Editing a nanobody against a winged helix-turn-helix regulator

The target is a winged helix-turn-helix transcriptional regulator from Thermomonosporaceae, or possibly one domain of it: MMVELDGEAPLRVQLADLVAARIADGTYPPRTAIPSGAELAAECDVSPRTATEAVKILKARGLVRGVPGKAVIVKADALDVLESTAPEAG

The starting binder is a nanobody of 121 residues: EVQLVESGGGTVQPGGSLRLSCEVSGTIFGRTAWGWDRQAPGKQRELVATITRRGHTSYADSVKGRFAISRDKDKNTVYLEMNNLKPEDTAVYYCDVSQRYPDDDDELFSWGQGTQVTVSS

The two are predicted to dock like this:
């Protein structure tokens, strides 16, 4: 199954926002792994490089961390991070 | 330094209920989340539930709808209400806290000594 990233922002940003939304709605709970970069790239029909860049964006936002030799993990406080960085209404 | 002391464990029959408590003492800094993990004999530790400073909760699929995590800020205490307990819930339950500064990638985890929960038929 594929998810279309057809917005105007760069694909890496759109993918990062998709993953962040899944963290926010509980699809990727705190302290659990997100899909690998290869799995995300395949799901969204984007290059592996785009997925790698999306993960870097998520790390910079404080939402995930990488574990050497292991999957990328959602931080324990990620839902608070998302609340503090949510776009303002209006 | 942060210390965590769990209590409320015990033995119950299947279908029973328990409420675990975790008293947290010491200085908490930065971004913070609390949680409960458990470890059954011969199995790896697994995450059960988390709650953030702002009150966001998350649960393992195996306990959704049966367990509820909550926090009393005034008592600096974290709770785990466990309902409809099953034999597979038998484990040592550990309270934990994670702390980090917002611009730091590293999370500092602290755990308590654990409290035994046994569900026997």
């Amino acid at each position: 199954m594929m998810v279309e990233l057809d917005g105007e922002a760069p694909l890496r940003v759109q993918l990062a926002d998709l993953v962040a939304a899944r963290i926010a709605d509980g699809t990727y709970p705190p302290r659990t792994a997100i899909p690998s970069g290869a799995e995300l790239a395949a799901e969204c029909d984007v290059s592996p490089r785009t997925a790698t860049e999306a993960v870097k964006i998520l790390k910079a936002r404080g939402l995930v961390r990488g574990v050497p030799g292991k999957a990328v993990i959602v931080k324990a406080d990620a839902l608070d991070v998302l609340e503090s960085t949510a776009p303002e209404a209006g | 330094e942060v210390q965590l002391v769990e209590s409320g464990g015990g033995t119950v029959q299947p279908g029973g209920s328990l409420r675990l408590s975790c008293e947290v003492s010491g200085t908490i800094f930065g971004r913070t989340a609390w949680g409960w993990d458990r470890q059954a004999p011969g199995k790896q530790r697994e995450l059960v539930a988390t709650i953030t400073r702002r009150g966001h909760t998350s649960y393992a699929d195996s306990v959704k709808g049966r367990f509820a995590i909550s926090r009393d800020k005034d008592k600096n205490t974290v709770y785990l209400e466990m309902n409809n307990l099953k034999p597979e819930d038998t484990a040592v339950y550990y309270c934990d806290v994670s702390q980090r500064y917002p611009d730091d990638d590293d999370e500092l985890f602290s755990w308590g000594q654990g409290t035994q929960v046994t569900v026997s038929s």

Numbering runs sequentially along each chain and follows no antibody scheme. All structures here are modeled, and every effect on binding is an estimate that no experiment has tested.

The site includes the target's loop residues K75, A76 and D77, the helix carrying L79, D80, V81, E83 and S84, and nearby loops bearing P30, R31, G62 and R65. The binder's CDR2 lies against the helix, CDR1 meets target A76, D77 and V81, and CDR3 reaches target R65, K75 and R31. Both chains have an R31, so keep the two apart. Each candidate is made from the best design so far, the parent, and compared with it. All edits are in the binder.

Q: Sort T to I at position 52 into one of three predicted bins: stronger binder, weaker binder, or no change.

A: Weaker binder, by a wide margin. In the parent, T52 of CDR2 rests against target D80 and hydrogen bonds to it. Isoleucine keeps the branched shape but lacks the hydroxyl. The candidate cannot be placed reliably on the target, so blaming the missing bond is an inference.

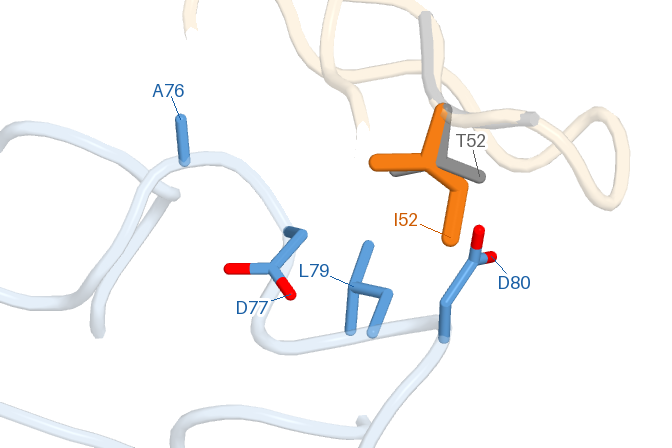
T to I at position 52, laid onto the parent's pose, with the old side chain gray, the new one orange, and target A76, D77, L79 and D80 blue. In every panel, a dashed line is a polar contact in that particular model; only those that persist from model to model count as bonds in the text.

Q: May I ask whether D to P at position 105 is bad news for predicted binding?

A: No, neither good nor bad. This CDR3 residue trades a salt bridge with target K75 for a backbone hydrogen bond to it. Binder R31 lets go of target D77 and V81, while binder T32, E107 and F109 gain packing. The changes may cancel, and the parent stays.

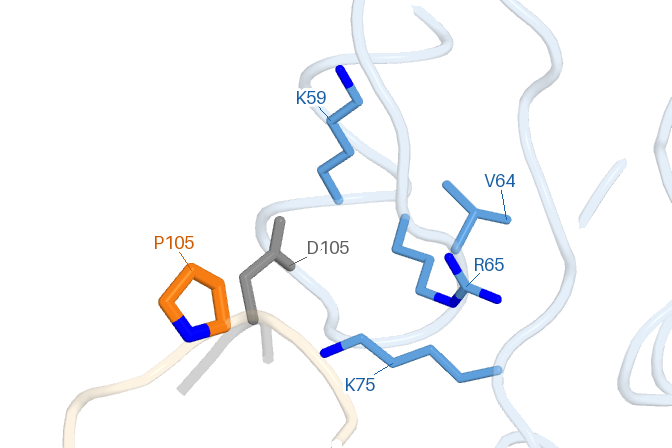
D to P at position 105, with target K59, V64, R65 and K75.

Q: With R to N at position 53, is the binder expected to become less sticky toward the target?

A: No, about equally sticky. Either residue hydrogen bonds to target D80 through its backbone, which probably explains why this CDR2 side chain matters little. The edit is not kept.

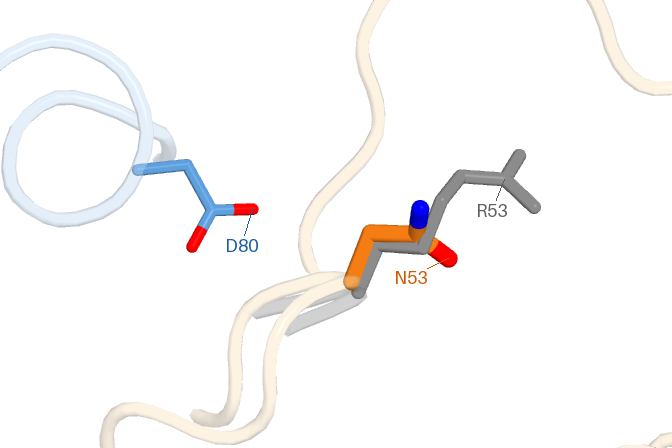
R to N at position 53, with target D80.

Q: Does T to N at position 52 leave modeled binding better or worse than the parent's?

A: Far worse. No dependable bound arrangement emerges to replace threonine's contact with target D80. Asparagine can form hydrogen bonds, so polarity alone seems insufficient; the reach and shape of the side chain may matter too.

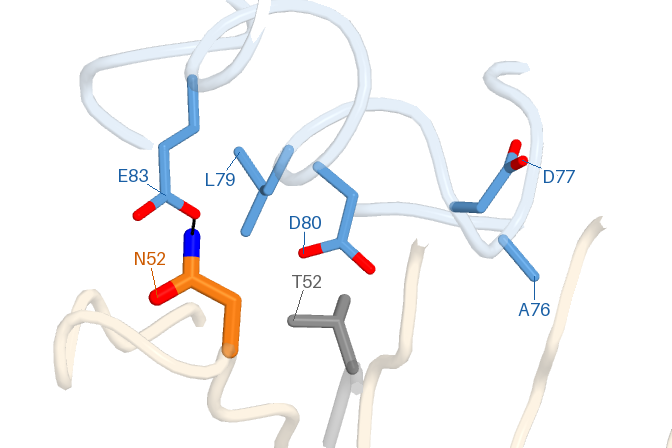
T to N at position 52, with target D77, L79, D80 and E83.

Q: Give a verdict on D to N at position 96: is predicted binding tighter, looser, or the same?

A: Tighter, and this candidate becomes the parent. D96, at the base of CDR3, forms a salt bridge with target R31, whereas the neutral asparagine only grazes it. Binder R31 also loses its salt bridge with target D77. These losses do not explain the gain, but they warn us against judging a design by its salt bridges alone.

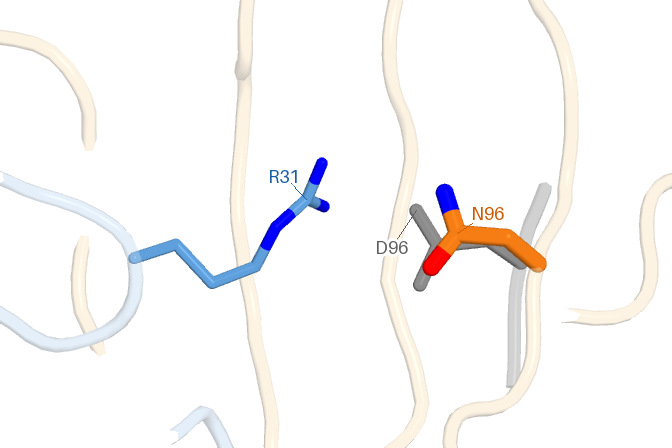
D to N at position 96, with target R31.

Q: Does F to D at position 109 sacrifice predicted binding strength?

A: Yes, strength is sacrificed, so F109 stays. Its ring in CDR3 lies against target R31, while the aspartate merely brushes target R65. Binder W111 moves into contact with target R31, but binder R31 loses its packing against target D77 and V81. A flat ring can cover an arginine in a way that a short acid probably cannot.

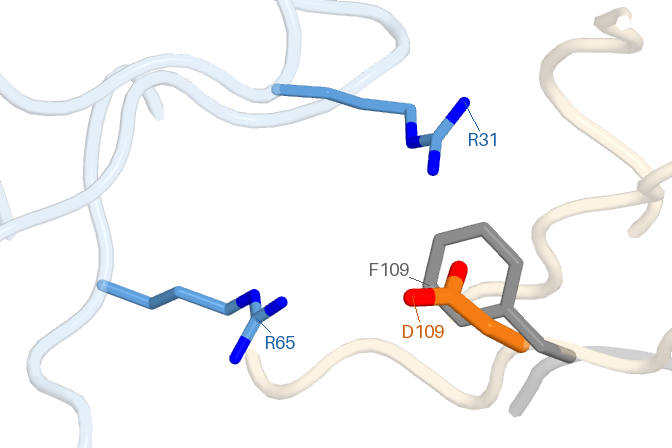
F to D at position 109, with target R31 and R65.

Q: Where do the predictions put N to F at position 96: stronger binder, weaker binder, or no change?

A: Weaker binder. Phenylalanine presses against target R31, which the parent's asparagine hardly reaches. Both aspartate and phenylalanine engage that arginine more and fare worse, suggesting that a modest, neutral side chain suits this spot. N96 stays.

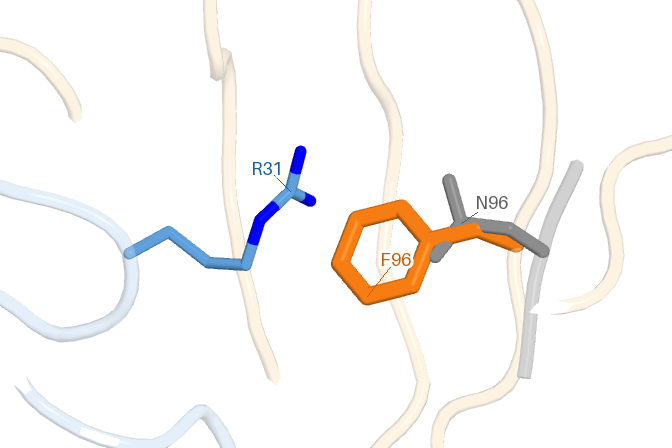
N to F at position 96, with target R31.

Q: Would you say that T to R at position 52 is bad news for modeled binding?

A: Yes, very bad news. An arginine might seem a natural partner for target D80, yet the candidate finds no convincing position on the target. Presumably the space that threonine fills beside D80 cannot take so long a side chain.

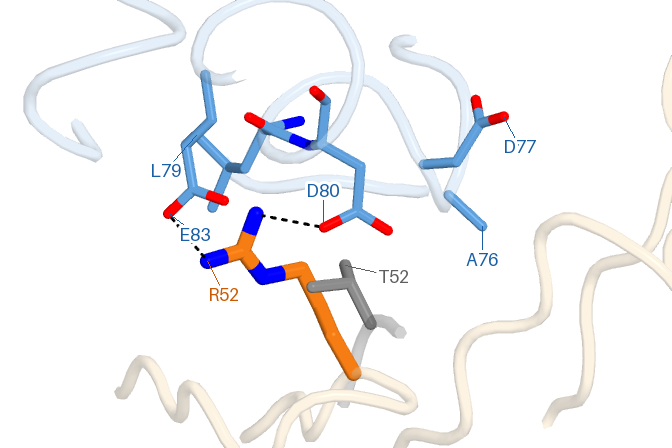
T to R at position 52, with target D77, L79, D80 and E83.

Q: With R to N at position 100 and D to S at position 104, is the binder predicted to become less sticky?

A: No, it becomes stickier, and both CDR3 edits pass into the new parent. Binder R100 bonds to target D77 and the backbone of G62, but puts a positive charge beside target K75. N100 instead hydrogen bonds to K75 and rests against it. Binder R31 takes over the bonds to G62 and D77, along with the closeness to K75. Meanwhile, S104 gives up the backbone hydrogen bond that D104 makes to K75, and binder D105 loses its salt bridge there. This candidate alone cannot tell us which edit helps.

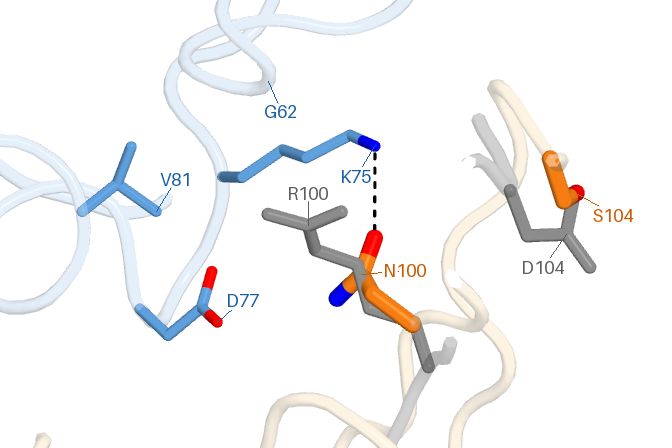
R to N at position 100 and D to S at position 104, with target G62, K75, D77 and V81.

Q: Tell me whether F to K at position 109 leaves computed binding better or worse than the parent's.

A: Much worse. Lysine still lies against target R31, as the ring does, but sets one positive charge beside another, so repulsion is a likely cause. Binder R31 also loses its hydrogen bond to target G62. With either charge faring worse at 109, the neutral ring appears preferable.

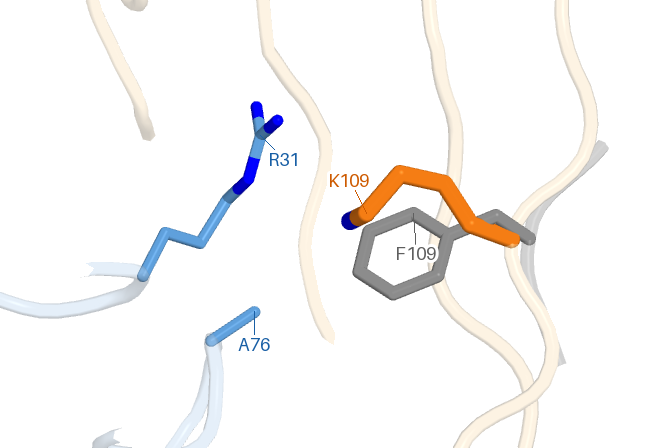
F to K at position 109, with target R31 and A76.

Q: What is your verdict on S to V at position 98: tighter, looser, or the same binding in the model?

A: Tighter, and V98 joins the parent. Serine in this CDR3 position scarcely meets target A76, whereas valine packs against it. Alanine offers a small nonpolar surface, and valine's methyl groups plausibly fill the gap beside it.

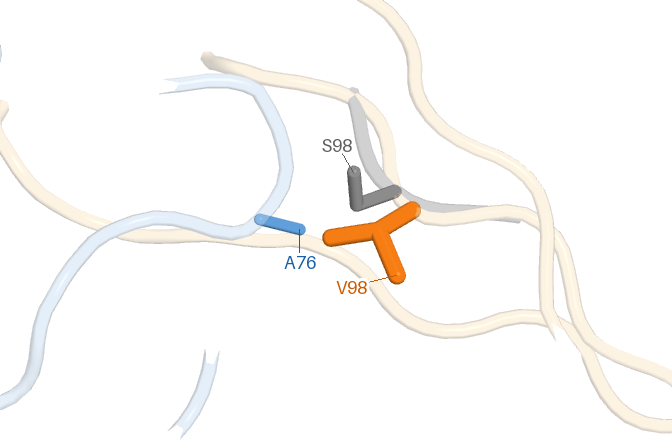
S to V at position 98, with target A76.

Q: Does T to R at position 52, together with R to K at position 54, sacrifice expected binding strength?

A: Yes, a great deal of it. In the parent, T52 now sits against target D77 as well as D80, and R54 runs along target D80, E83 and S84. The candidate gives no trustworthy complex to compare. Since arginine at 52 has already done badly alone, it is the likelier cause.

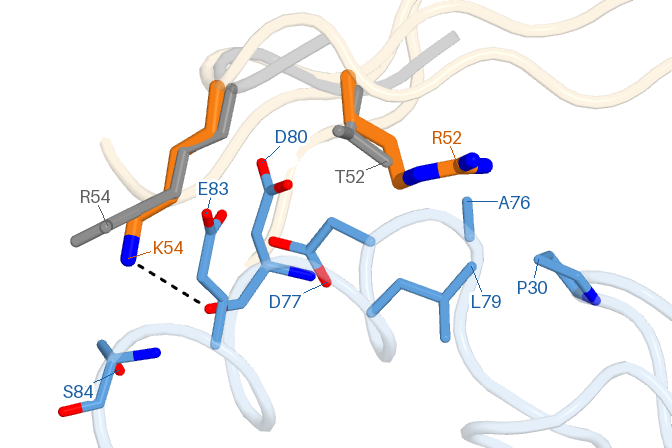
T to R at position 52 and R to K at position 54, with target D77, D80, E83 and S84.

Q: Choose a predicted bin for G to F at position 55: stronger binder, weaker binder, or no change.

A: No change to speak of. The CDR2 glycine only skims target D80, and the phenylalanine finds no lasting partner on the target. The added bulk seems to buy nothing, and the parent stays.

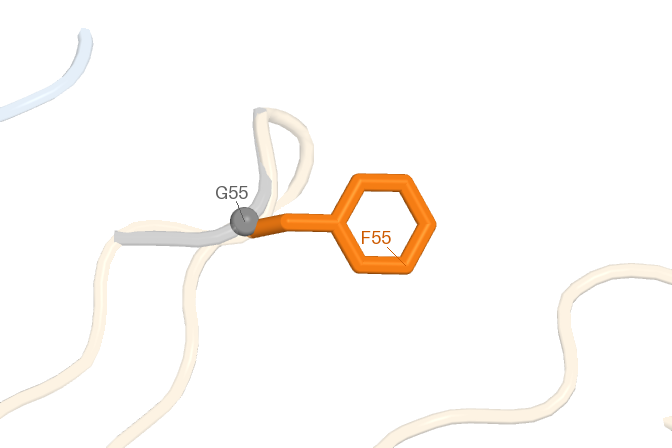
G to F at position 55, with no target residue near enough to be drawn.

Q: If you don't mind my asking, is R to K at position 54 bad news for predicted binding?

A: No, neither good nor bad, and the edit is not kept. Lysine loses the salt bridge with target E83 and the contact with S84. It keeps the backbone hydrogen bond to target D80 and the packing on D80 and E83, and adds a bond to the backbone of D80. The salt bridge thus looks dispensable, which again points to position 52 in the earlier pair.

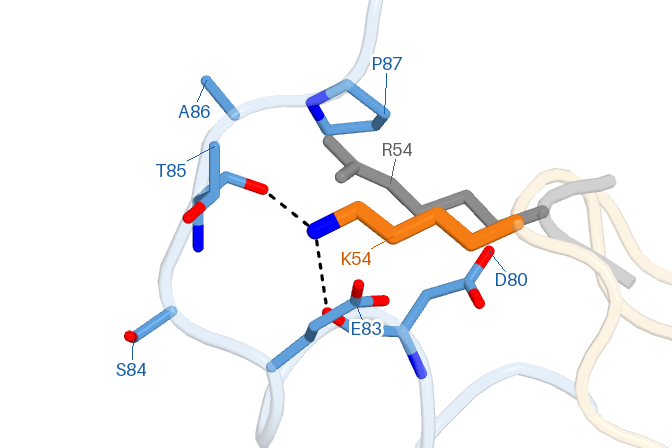
R to K at position 54, with target D80, E83 and S84.

Q: With S to N at position 58 and D to N at position 105, does the modeled binder become less sticky?

A: No, about equally sticky, so the parent stands. Either residue at 58, in CDR2, leans on target P30. N105 drops the aspartate's contacts with target R65 and G66 but keeps the backbone hydrogen bond to K75. Proline makes that bond too, so the backbone may be what counts at 105.

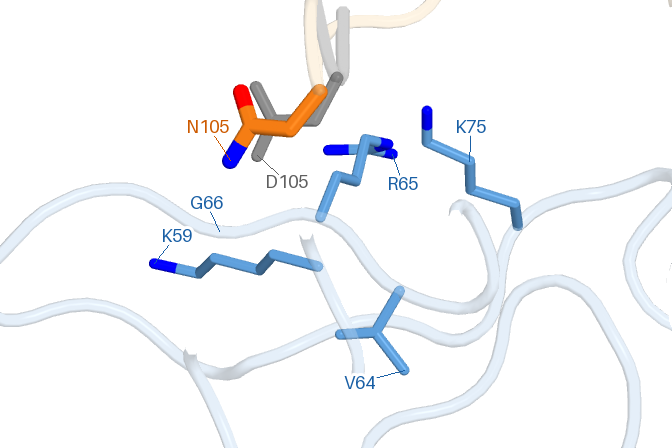
D to N at position 105, with target V64, R65, G66 and K75.

Q: Do T to P at position 50 and T to I at position 52 leave predicted binding better or worse than the parent's?

A: Far worse, and neither edit is kept. In the parent, T50 of CDR2 makes only glancing contact with target P30 and R31, while T52 is seated against target D77 and D80. The candidate settles into no credible complex. Isoleucine at 52 is very damaging by itself, so we cannot tell whether the proline adds to the harm.

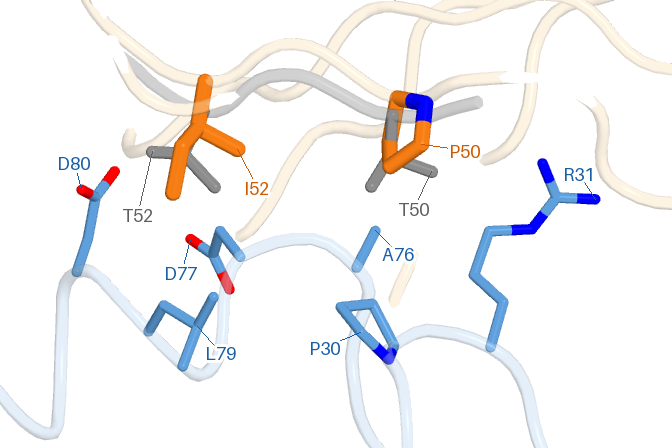
T to P at position 50 and T to I at position 52, with target P30, R31, D77 and D80.

Q: Give a verdict on N to R at position 100: is computed binding tighter, looser, or the same?

A: Looser, so N100 stays. Arginine regains its bonds to target G62 and D77, but replaces the hydrogen bond to target K75 with a close like charge. Binder R31 loses its hold on G62, so the two binder arginines may compete for one patch. Because S104 remains, this reversal shows that N100 is favored in its own right.

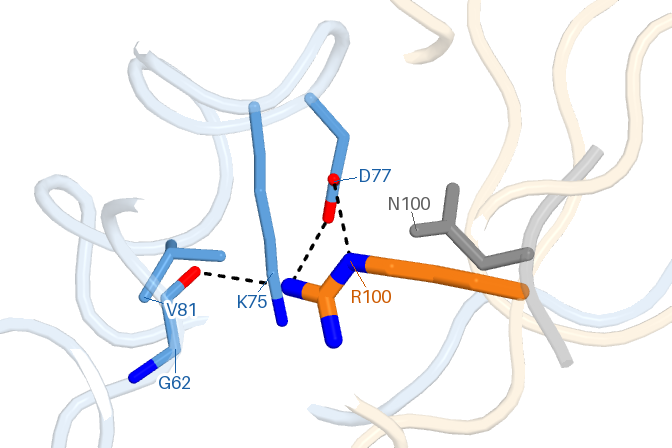
N to R at position 100, with target G62, K75, D77 and V81.

Q: Does T to Y at position 52 sacrifice predicted binding strength?

A: Yes, severely, and the parent stands. Threonine nestles against target D77 and D80 and hydrogen bonds to D80, whereas the tyrosine candidate has no reliable placement. Tyrosine has a hydroxyl too, but carries it at the far end of a large ring, probably too distant and too bulky to do the same job.

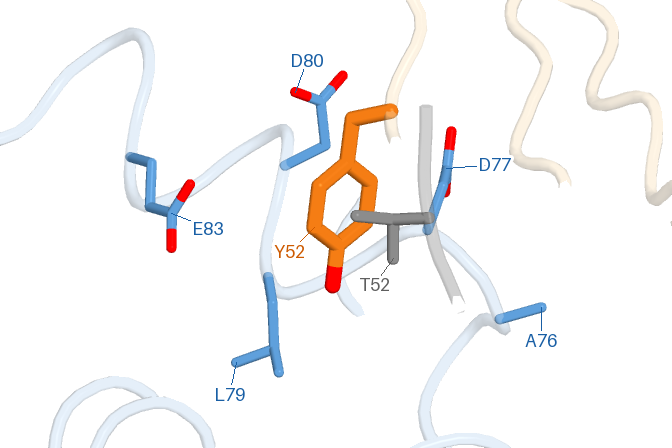
T to Y at position 52, with target D77, L79, D80 and E83.

The best design overall carries D to N at position 96, S to V at position 98, R to N at position 100 and D to S at position 104, all in CDR3. It is predicted to bind far better than the starting nanobody, and its interface is modeled with confidence.

Its sequence is: EVQLVESGGGTVQPGGSLRLSCEVSGTIFGRTAWGWDRQAPGKQRELVATITRRGHTSYADSVKGRFAISRDKDKNTVYLEMNNLKPEDTAVYYCNVVQNYPDSDDELFSWGQGTQVTVSS

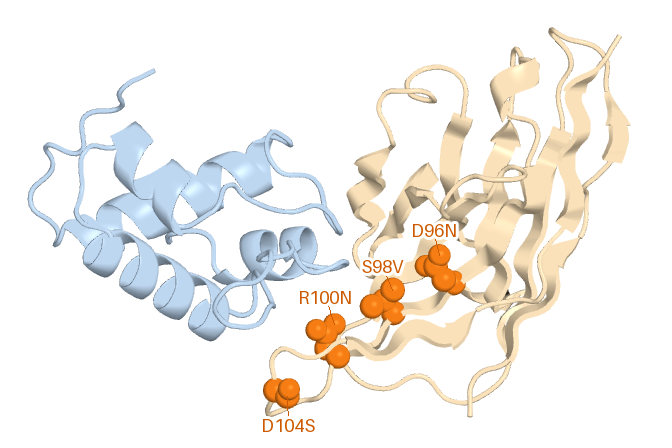
The whole final complex, with the target pale blue, the binder pale orange, and the side chains that differ from the start as orange spheres.

What, then, does this target want from a binder? Above all, the predictions favor threonine at binder position 52, a small side chain whose hydroxyl can reach target D80. Around it, the backbone at binder positions 53 and 54 also bonds to D80, and binder H56 meets target L79, D80 and E83. Binder R31 reaches target G62, D77 and V81, and binder D37 pairs with target R31, though no candidate edits H56, R31 or D37. The substitutions tried at 53, 55, 58 and 105, and lysine alone at 54, make little predicted difference.

In CDR3, the predictions favor neutral side chains at four positions: a modest polar one at 96 near target R31, a small nonpolar one at 98 against target A76, an amide at 100 that hydrogen bonds to target K75, and an aromatic ring at 109 over target R31. S104 comes along with no separate evidence of benefit. They argue against an acid or a bulky ring at 96, arginine at 100, either charge at 109, especially a positive one, and any side chain at 52 that is larger than threonine or lacks its hydroxyl.